# A minibinder for a DUF1330 domain-containing protein from Hyphomicrobiales

The target is a DUF1330 domain-containing protein from Hyphomicrobiales.

Target sequence: MPAYVVIEVEVTEPAAYEEYRSQVPATIQKHGGKPLARGFTERLEGDTPFDRMSVIEFPDAETARTWFGSDEVRILNAMRQKSARSSAKLIVPS

Starting minibinder: MLKEILDELEKAKGDSPRAGQLMYEAYVQAKKEGNKELVELIKKNDDPSADDEFAFKNKEEIISAIRKYLQ

This is the structural model for those sequences.
């Protein structure tokens, strides 16, 4: 069953963030993932600082965890954390 | 400040990564100033089909709105 990684950001350093984002698609493709959506969010309710979101589909949760924890992606995740306030969550199929 | 962002936008090539980054910075500044109309204009012109993270449709409309606000 597919699993989904949801990444939320409030970008603080746009140029550095874009450097991170330019490298992510190749890693997603390498692990068999599919980016589903990205962009600005509309606040329907709640009060979080995040104003942009990405949703990435993977074939299963183990694949998503392997991608996120890979050496290459750990370097990219550090770049994201330096250029944005951010969270990343995995929707695990039941 | 929006004035400085506008000056840089007018120098930048229209579909450059720099122009996209400046429009995102305009969005951030508009939020700080409480300009909800400009915030929504920039958000609705996001271009999710572009390779660059900060890419916007209708760049001239955004620039014109910033000019009008600063008058």
């Amino acid at each position: 069953m597919p699993a989904y990684v949801v990444i939320e950001v409030e970008v603080t350093e746009p140029a550095a963030y874009e450097e991170y984002r330019s490298q992510v698609p190749a890693t997603i493709q390498k692990h068999g993932g599919k980016p589903l959506a990205r962009g600005f969010t509309e606040r329907l309710e709640g009060d979080t600082p995040f104003d942009r979101m990405s949703v990435i589909e993977f074939p299963d949760a183990e694949t998503a965890r392997t991608w996120f924890g890979s050496d290459e992606v750990r370097i990219l995740n550090a770049m994201r954390q330096k250029s944005a306030r951010s969270s990343a969550k995995l929707i695990v199929p039941s | 400040m929006l004035k400085e962002i506008l000056d840089e936008l007018e120098k930048a090539k229209g579909d450059s990564p720099r122009a996209g980054q400046l429009m995102y910075e305009a969005y951030v500044q508009a939020k700080k100033e409480g300009n909800k109309e400009l915030v929504e204009l920039i958000k609705k012109n996001d271009d999710p089909s572009a390779d660059d993270e900060f890419a916007f449709k209708n760049k001239e409309e955004i620039i014109s709105a910033i000019r009008k606000y600063l008058q």

Everything said here about structure or binding comes from computed predictions, not from measurements.

## Helix 2 and the loop facing Arg38

The first mutant carried leucine in place of Gln21, lysine in place of Asp52 and lysine in place of Phe54. It ranked far worse than the incumbent, the starting design. In that incumbent, Gln21 on helix 2 lay against target Pro14 and Ala15 and hydrogen-bonded to target Glu18. Asp52 made a backbone hydrogen bond to target Arg38, while Phe54 covered target Val11, Pro14, Tyr17 and Glu18. The mutant's predicted placement was too uncertain to read new contacts. Putting a charged lysine where an aromatic ring met Val11 and Pro14 probably hurt, but the three replacements cannot be separated.

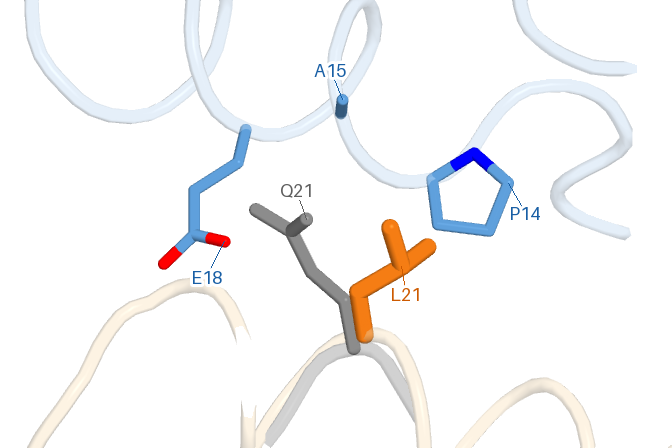
Leucine (orange) in place of Gln21 (gray), laid onto the earlier design's pose, with target Pro14, Ala15 and Glu18 in blue. These views use one predicted model apiece and draw its polar contacts as dashes; the text follows the consensus of the predictions, so the two can differ.

The next mutant had arginine in place of Lys43 and glutamate in place of Ser64, and it ranked about level with the incumbent, which stayed as it was. Lys43, on helix 3, had rested on target Phe40, with its side chain hydrogen-bonded to the backbone of target Thr41. Arg43 kept the first contact and lost the second. Position 64, on helix 4, had no steady target contact with either residue. A hydrogen bond to target Asp51 passed from Tyr27 to Tyr24. The near tie may reflect the positive charge that lysine and arginine share.

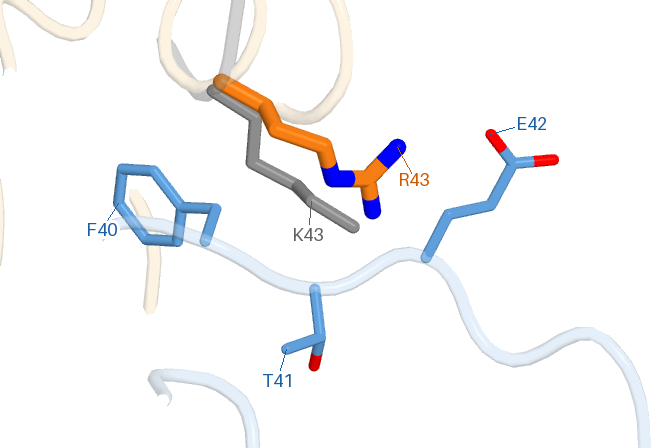
Arginine in place of Lys43, near target Phe40, Thr41 and Glu42.

Three loop replacements followed: threonine in place of Asp46, valine in place of Ala50 and glutamine in place of Asp51. This mutant was predicted to bind far worse, so the incumbent stood. Asp46 had touched target Phe40, hydrogen-bonded to its backbone and formed a salt bridge with target Arg52. Ala50 had made a backbone hydrogen bond to target Arg38, which Asp51 only just reached. No dependable pose emerged, so the contacts do not explain the drop. Threonine cannot form a salt bridge, which may have been part of the cost.

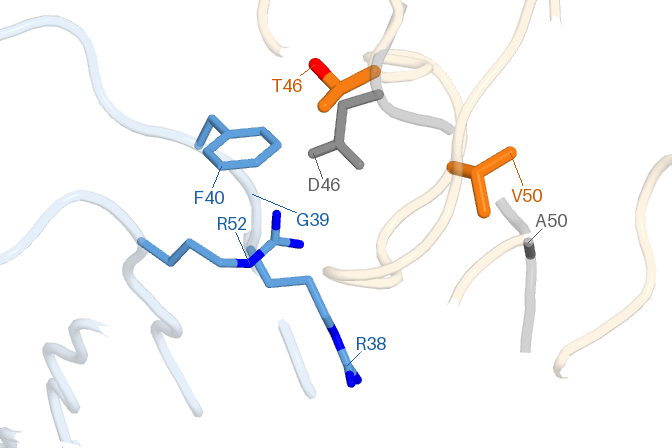
Threonine in place of Asp46 and valine in place of Ala50, near target Arg38, Gly39, Phe40 and Arg52.

## Position 24, position 53 and their neighbors

Methionine in place of Tyr24, arginine in place of Lys43 and aspartate in place of Glu53 came next. The mutant ranked better and became the incumbent. Met24 held the same target residues as Tyr24: Val11, Pro14 and Phe40. Arg43 kept both of lysine's contacts. Asp53 kept salt bridges with target Arg21, Arg38 and Arg52, but gave up contact with target Tyr17 and Glu18. Elsewhere, Lys31 gained a salt bridge with target Glu10, and Glu25 and Val28 reached target Pro14. The shorter acid may have helped by keeping its charge among the arginines with less bulk beside Glu18, although the gain belongs to the set.

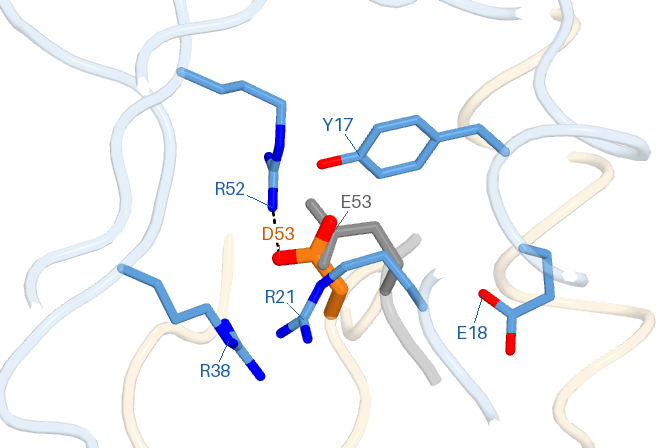
Aspartate in place of Glu53, near target Tyr17, Glu18, Arg21, Arg38 and Arg52.

The following mutant combined histidine in place of Glu25, phenylalanine in place of Tyr27 and glutamine in place of Asp52. It ranked worse, and the incumbent was retained. His25 still touched target Pro14, and Gln52 kept the backbone hydrogen bond to target Arg38. Phe27 stayed against target Phe40 and Asp51 but, lacking a hydroxyl, lost the hydrogen bond to Asp51. Gln21 also came away from target Pro14 and Ala15, and Arg43 lost its bond to the Thr41 backbone. The missing hydrogen bonds may explain part of the decline.

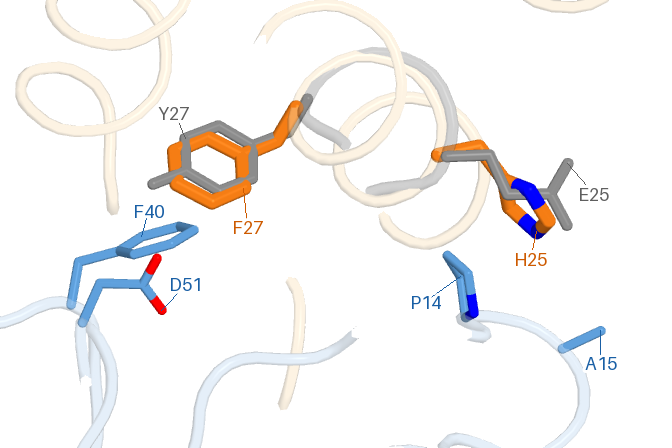
Phenylalanine in place of Tyr27 and histidine in place of Glu25, near target Pro14, Ala15, Phe40 and Asp51.

Arginine in place of Gln21, glycine in place of Asp46 and tryptophan in place of Phe54 were then tried together. They were predicted to destabilize the complex strongly, and the incumbent remained. Arg21 left target Pro14 and Ala15 for Glu18. Gly46 kept only a trace of contact with target Phe40, losing the salt bridge with Arg52. Trp54 had no steady target contact, whereas Phe54 had covered Val11, Pro14 and Tyr17. New bonds from Asp47 and Ser49 to target Arg52 did not make up the loss. Tryptophan's extra size may have been too much for the space phenylalanine filled.

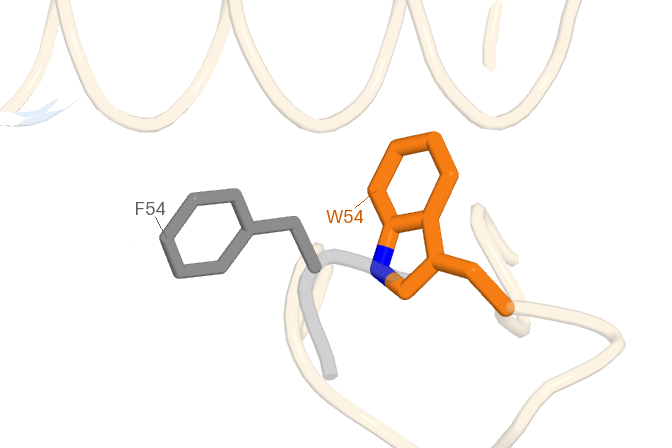
Tryptophan in place of Phe54, with the old binder laid onto the new pose and no target residue close enough to be drawn.

## The Phe40 edge and the arginine cluster

This mutant had alanine in place of Val28, methionine in place of Arg43 and glycine in place of Asp51. It ranked far lower, leaving the incumbent in place. Val28 had touched target Pro14, Arg43 had met target Phe40 and the Thr41 backbone, and Asp51 had brushed target Arg38. The model settled on no reliable pose, so the new contacts are unknown. Methionine cannot reproduce arginine's charge or hydrogen bond, a plausible but unisolated cost.

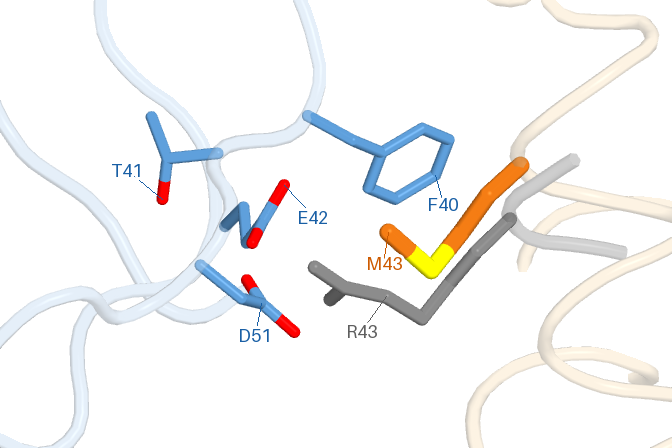
Methionine in place of Arg43, near target Phe40, Thr41, Glu42 and Asp51.

Next came tryptophan in place of Gln21, leucine in place of Arg43 and threonine in place of Asp53. The mutant was predicted to bind far worse and was not carried forward. Trp21 actually widened its contact, reaching target Glu18 as well as Pro14 and Ala15. Leu43 kept target Phe40 but lost the bond to the Thr41 backbone. Thr53 hydrogen-bonded to target Arg21, yet the salt bridges with Arg21, Arg38 and Arg52 were gone, as was Asp46's with Arg52. A neutral threonine probably could not stand in for an acid among three arginines.

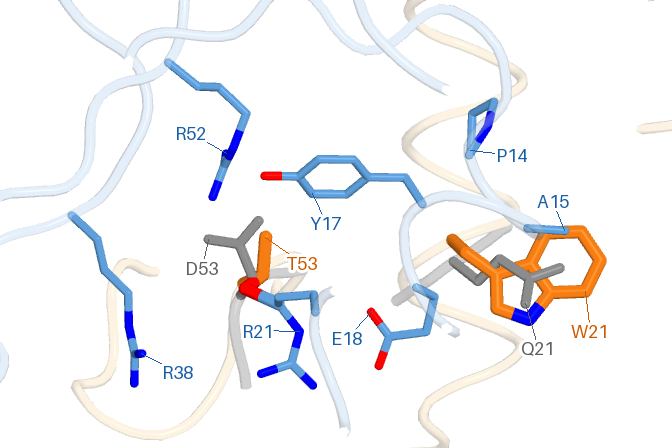
Threonine in place of Asp53 and tryptophan in place of Gln21, near target Pro14, Ala15, Tyr17, Glu18, Arg21, Arg38 and Arg52.

With aspartate in place of Tyr27, lysine in place of Arg43 and valine in place of Ala55, the mutant ranked far worse, and the incumbent held. Tyr27 had lain against target Phe40 and Asp51 and hydrogen-bonded to the latter. Ala55 had no steady target contact. The predicted pose was again unreliable. Aspartate at 27 would have brought a like charge toward target Asp51, a likely source of repulsion. Lysine at 43 had already served in the starting design.

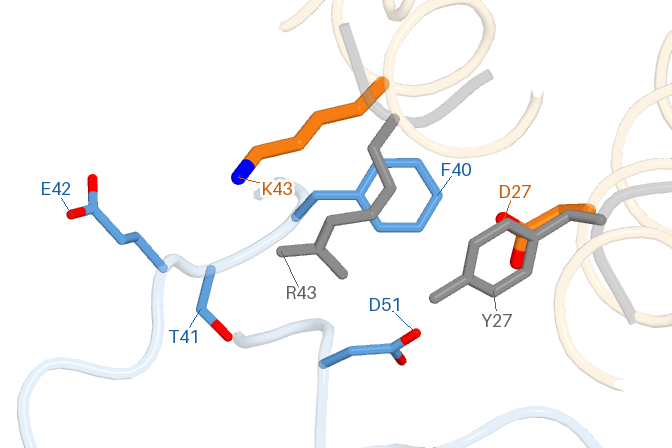
Lysine in place of Arg43 and aspartate in place of Tyr27, near target Phe40, Thr41, Glu42 and Asp51.

Aspartate in place of Glu25 and tyrosine in place of Asp53 made up the next mutant, which ranked worse and left the incumbent unchanged. Asp25 still met target Pro14. Tyr53 was only marginally in reach of target Glu18 and Arg21, and the salt bridges of Asp53 vanished. The binder's Asp51 gained one with target Arg38, but Phe54 lost target Val11 and Gln21 lost Pro14. Tyrosine's lack of negative charge probably suited the arginines poorly.

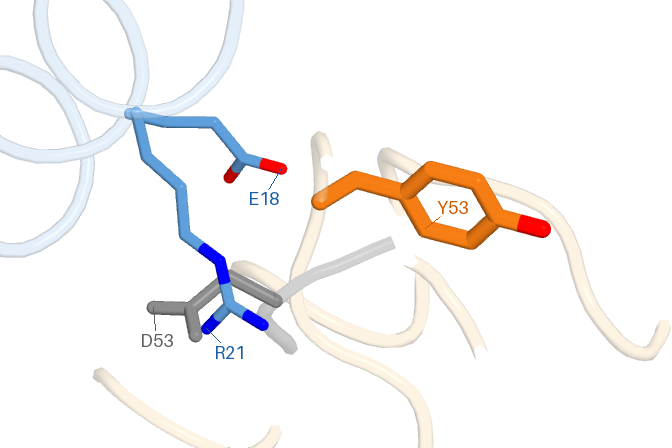
Tyrosine in place of Asp53, with the old binder laid onto the new pose, near target Glu18 and Arg21.

## Helix 2 from Pro14 to Asp51

Arginine in place of Glu25 and leucine in place of Lys31 were predicted to weaken binding greatly, so the incumbent stayed. Arg25 kept its contact with target Pro14. Leu31 scarcely met target Asp51, where Lys31 had formed salt bridges with both Glu10 and Asp51. Gln21 and Met24 also lost Pro14, and Phe54 lost Val11. Leucine has no charge to offer the two target acids, which likely contributed.

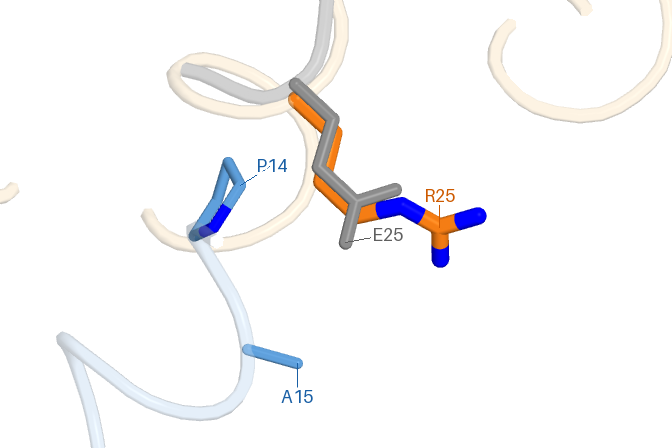
Arginine in place of Glu25, near target Pro14 and Ala15.

Another mutant bore leucine in place of Tyr27, glutamate in place of Asp47 and tyrosine in place of Phe54. It ranked far below the incumbent, which was kept. Leu27 held target Phe40 but not Asp51. Glu47 lost the backbone hydrogen bond to target Arg38, though Ser49 gained one. Tyr54 touched target Tyr17 and Arg21, giving up Val11 and Pro14. Tyrosine's polar hydroxyl may have fitted poorly beside those two nonpolar residues.

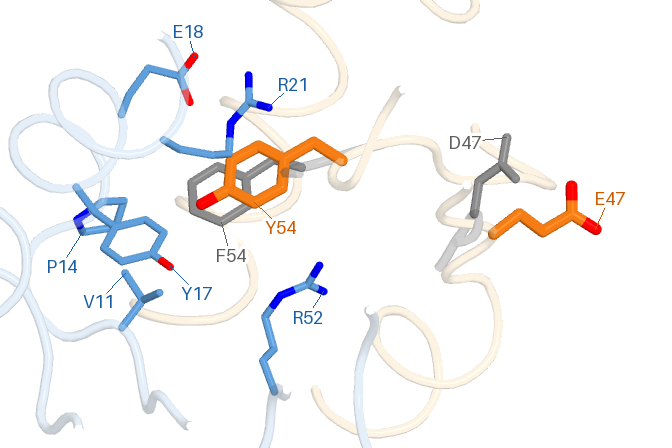
Tyrosine in place of Phe54 and glutamate in place of Asp47, near target Val11, Pro14, Tyr17, Glu18, Arg21 and Arg52.

Arginine in place of Glu25, arginine in place of Pro48 and serine in place of Asp53 followed. The mutant ranked worse, and the incumbent was not replaced. Arg25 again stayed on target Pro14, and the side chain of Arg48 gained a hydrogen bond to the backbone of Phe40. Ser53 made a backbone hydrogen bond to target Arg38 but none of aspartate's three salt bridges. Losing that negative charge was probably costlier than the new bonds were useful.

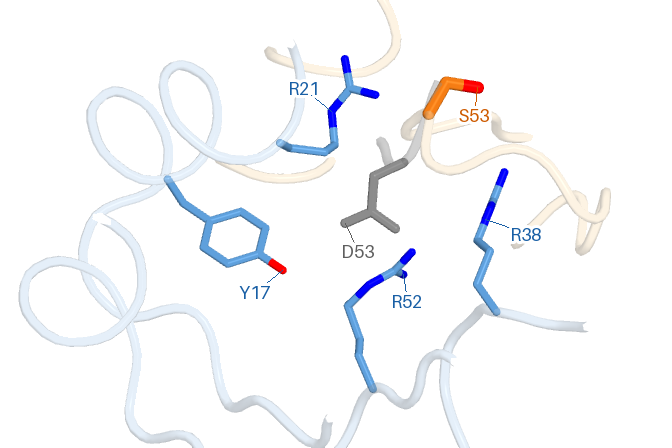
Serine in place of Asp53, near target Tyr17, Arg21, Arg38 and Arg52.

## Around Phe40 and Val11

Glutamine in place of Arg43, proline in place of Asp46 and valine in place of Ala55 gave a mutant that ranked far worse; the incumbent survived. Arg43 and Asp46 had both touched target Phe40, and Asp46 had also paired with Arg52. Without a trustworthy pose, the cause stays open. Proline's side chain can form neither a hydrogen bond nor a salt bridge, which may have mattered.

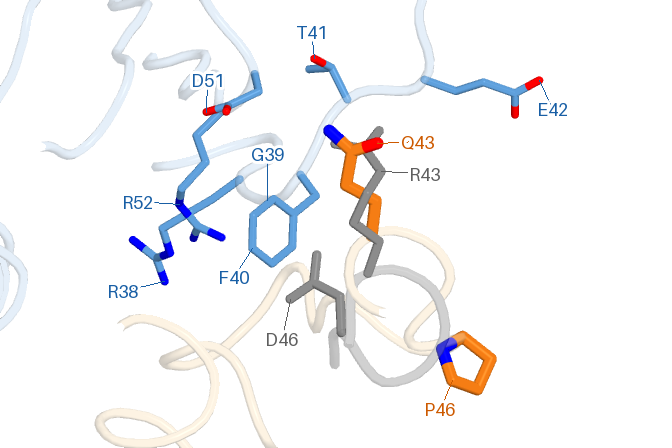
Glutamine in place of Arg43 and proline in place of Asp46, near target Arg38, Gly39, Phe40, Thr41, Glu42, Asp51 and Arg52.

The next set was phenylalanine in place of Met24, glutamate in place of Asp46 and serine in place of Phe56. It was predicted to destabilize the complex severely and was dropped. Met24 had covered target Val11, Pro14 and Phe40, and Phe56 had also lain on Phe40. The pose could not be trusted. Small, polar serine could not replace the aromatic surface of Phe56, one probable cost among three changes.

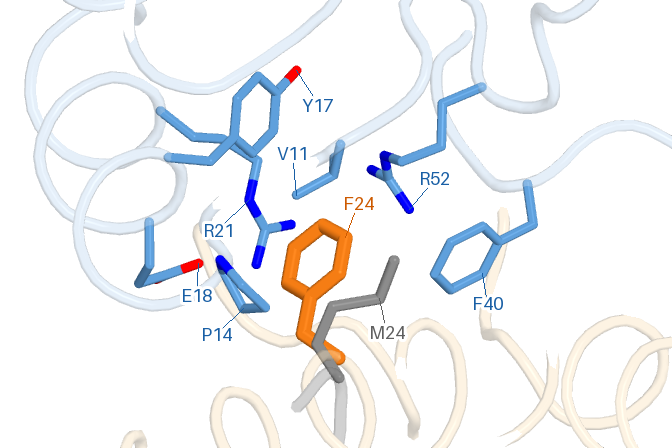
Phenylalanine in place of Met24, near target Val11, Pro14, Tyr17, Glu18, Arg21, Phe40 and Arg52.

Valine in place of Glu25, tyrosine in place of Val28 and asparagine in place of Ala50 also ranked far lower, and the incumbent stayed. Val25 kept target Pro14, and Asn50 kept the backbone bond to Arg38. Tyr28 gained hydrogen bonds to target Asp51 and the Val11 backbone. Meanwhile Met24 lost Val11 and Pro14, and Gln21 lost Pro14. Tyrosine's bulk may have displaced these neighbors, making its own new contacts a poor exchange.

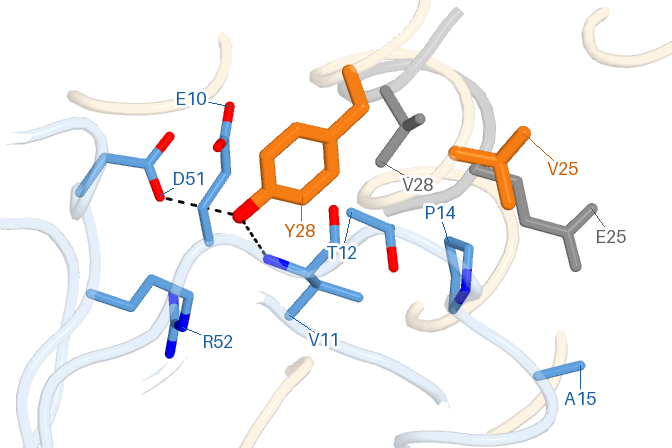
Tyrosine in place of Val28 and valine in place of Glu25, near target Glu10, Val11, Thr12, Pro14, Ala15, Asp51 and Arg52.

Leucine in place of Val28, methionine in place of Arg43 and tyrosine in place of Asp47 produced a mutant predicted to bind far worse than the incumbent, which was retained. Leu28 still met target Pro14, Met43 still met Phe40, and Tyr47 kept its backbone bond to Arg38. However, the bond from position 43 to the Thr41 backbone disappeared, Phe54 left Pro14 and Phe56 left Phe40. Methionine's missing charge and hydrogen bond offer a partial explanation at most.

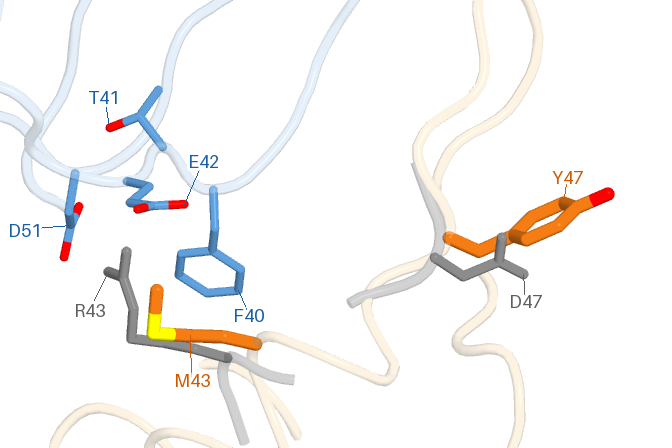
Methionine in place of Arg43 and tyrosine in place of Asp47, near target Phe40, Thr41, Glu42 and Asp51.

## The loop beside Phe40 and the start of helix 2

Phenylalanine in place of Tyr27, phenylalanine in place of Asp46 and glycine in place of Asp52 were combined next. The mutant ranked far better and became the incumbent. Its pose shifted. Phe46 lay on target Phe40 and Asp51, while Phe27 kept only Asp51. Gly52 made backbone hydrogen bonds to target Arg21, Arg38 and Arg52, and the binder's Asp51 formed a salt bridge with Arg38. In exchange, Asp46's salt bridge and Lys31's with target Asp51 were lost, and the binder's Arg43 moved from Phe40 to the target's own Arg43. An aromatic residue at 46 probably suits Phe40, but no mutant isolated it.

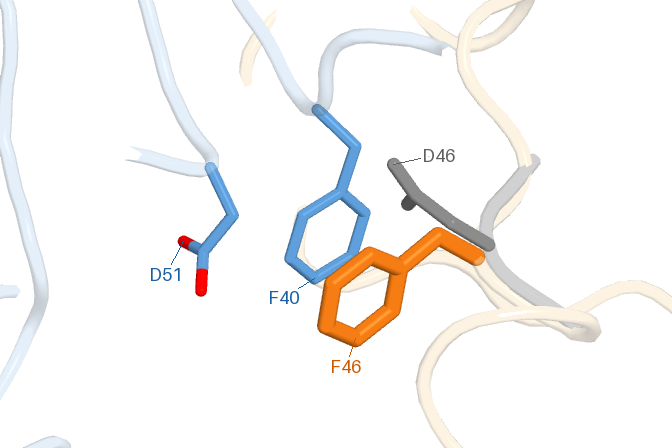
Phenylalanine in place of Asp46, with the old binder laid onto the new pose, near target Phe40 and Asp51.

Last came leucine in place of Gln21 and glycine in place of Ala50. This mutant ranked better again and took over as the incumbent. Gln21 had touched target Pro14 and hydrogen-bonded to its backbone; Leu21 gave up that bond but covered both Pro14 and Ala15. Position 50 went from slight contact with target Arg38 and Gly39 to none. Val28 also gained target Thr12. Nonpolar leucine probably matches Pro14 and Ala15 well, though the glycine's share is unknown.

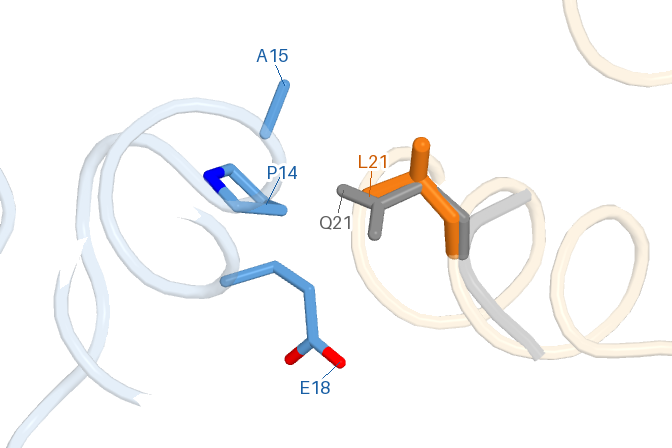
Leucine in place of Gln21, near target Pro14, Ala15 and Glu18.

That mutant was the overall best, predicted to bind far better than the starting design.

Final minibinder: MLKEILDELEKAKGDSPRAGLLMMEAFVQAKKEGNKELVELIRKNFDPSGDGDFAFKNKEEIISAIRKYLQ

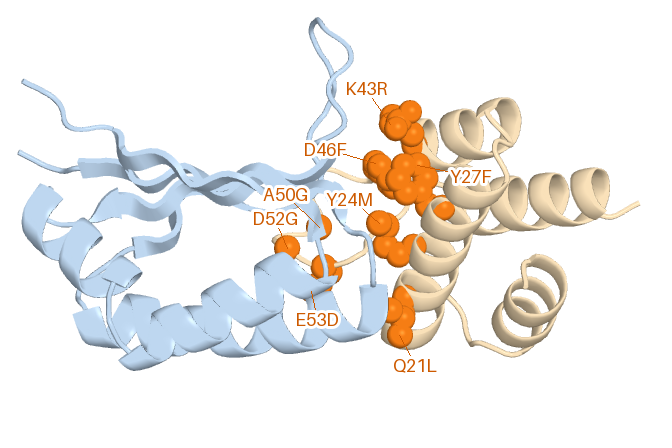
The whole final complex, with the target in pale blue, the binder in pale orange and the side chains that differ from the start as orange spheres.

## What this target wants from a binder

The predictions favor a nonpolar face on helix 2 against target Val11, Pro14 and Ala15: leucine at 21, methionine at 24 and valine at 28. Alanine, leucine and tyrosine at 28 all appeared in mutants that ranked far worse. Phe54 extends this face, and lysine, tryptophan and tyrosine there all came with large losses. Near target Phe40, they favor phenylalanine at 46 and 56.

Charge matters at the edges. A short acid at 53 suits target Arg21 and Arg52; threonine, serine and tyrosine there all accompanied poorer rankings. Lys31 answers target Glu10. At 43, lysine or arginine is the safer choice, since leucine, methionine and glutamine appeared only in much weaker mutants. At 27, an aromatic ring is favored over aspartate or leucine.

Glycine at 52 belonged to the most improved set and offers backbone hydrogen bonds to the target's arginines. Position 25 kept touching Pro14 whatever it carried, yet no replacement there came with a gain. Because nearly every result came from combined replacements, these are preferences to test one at a time, not settled rules.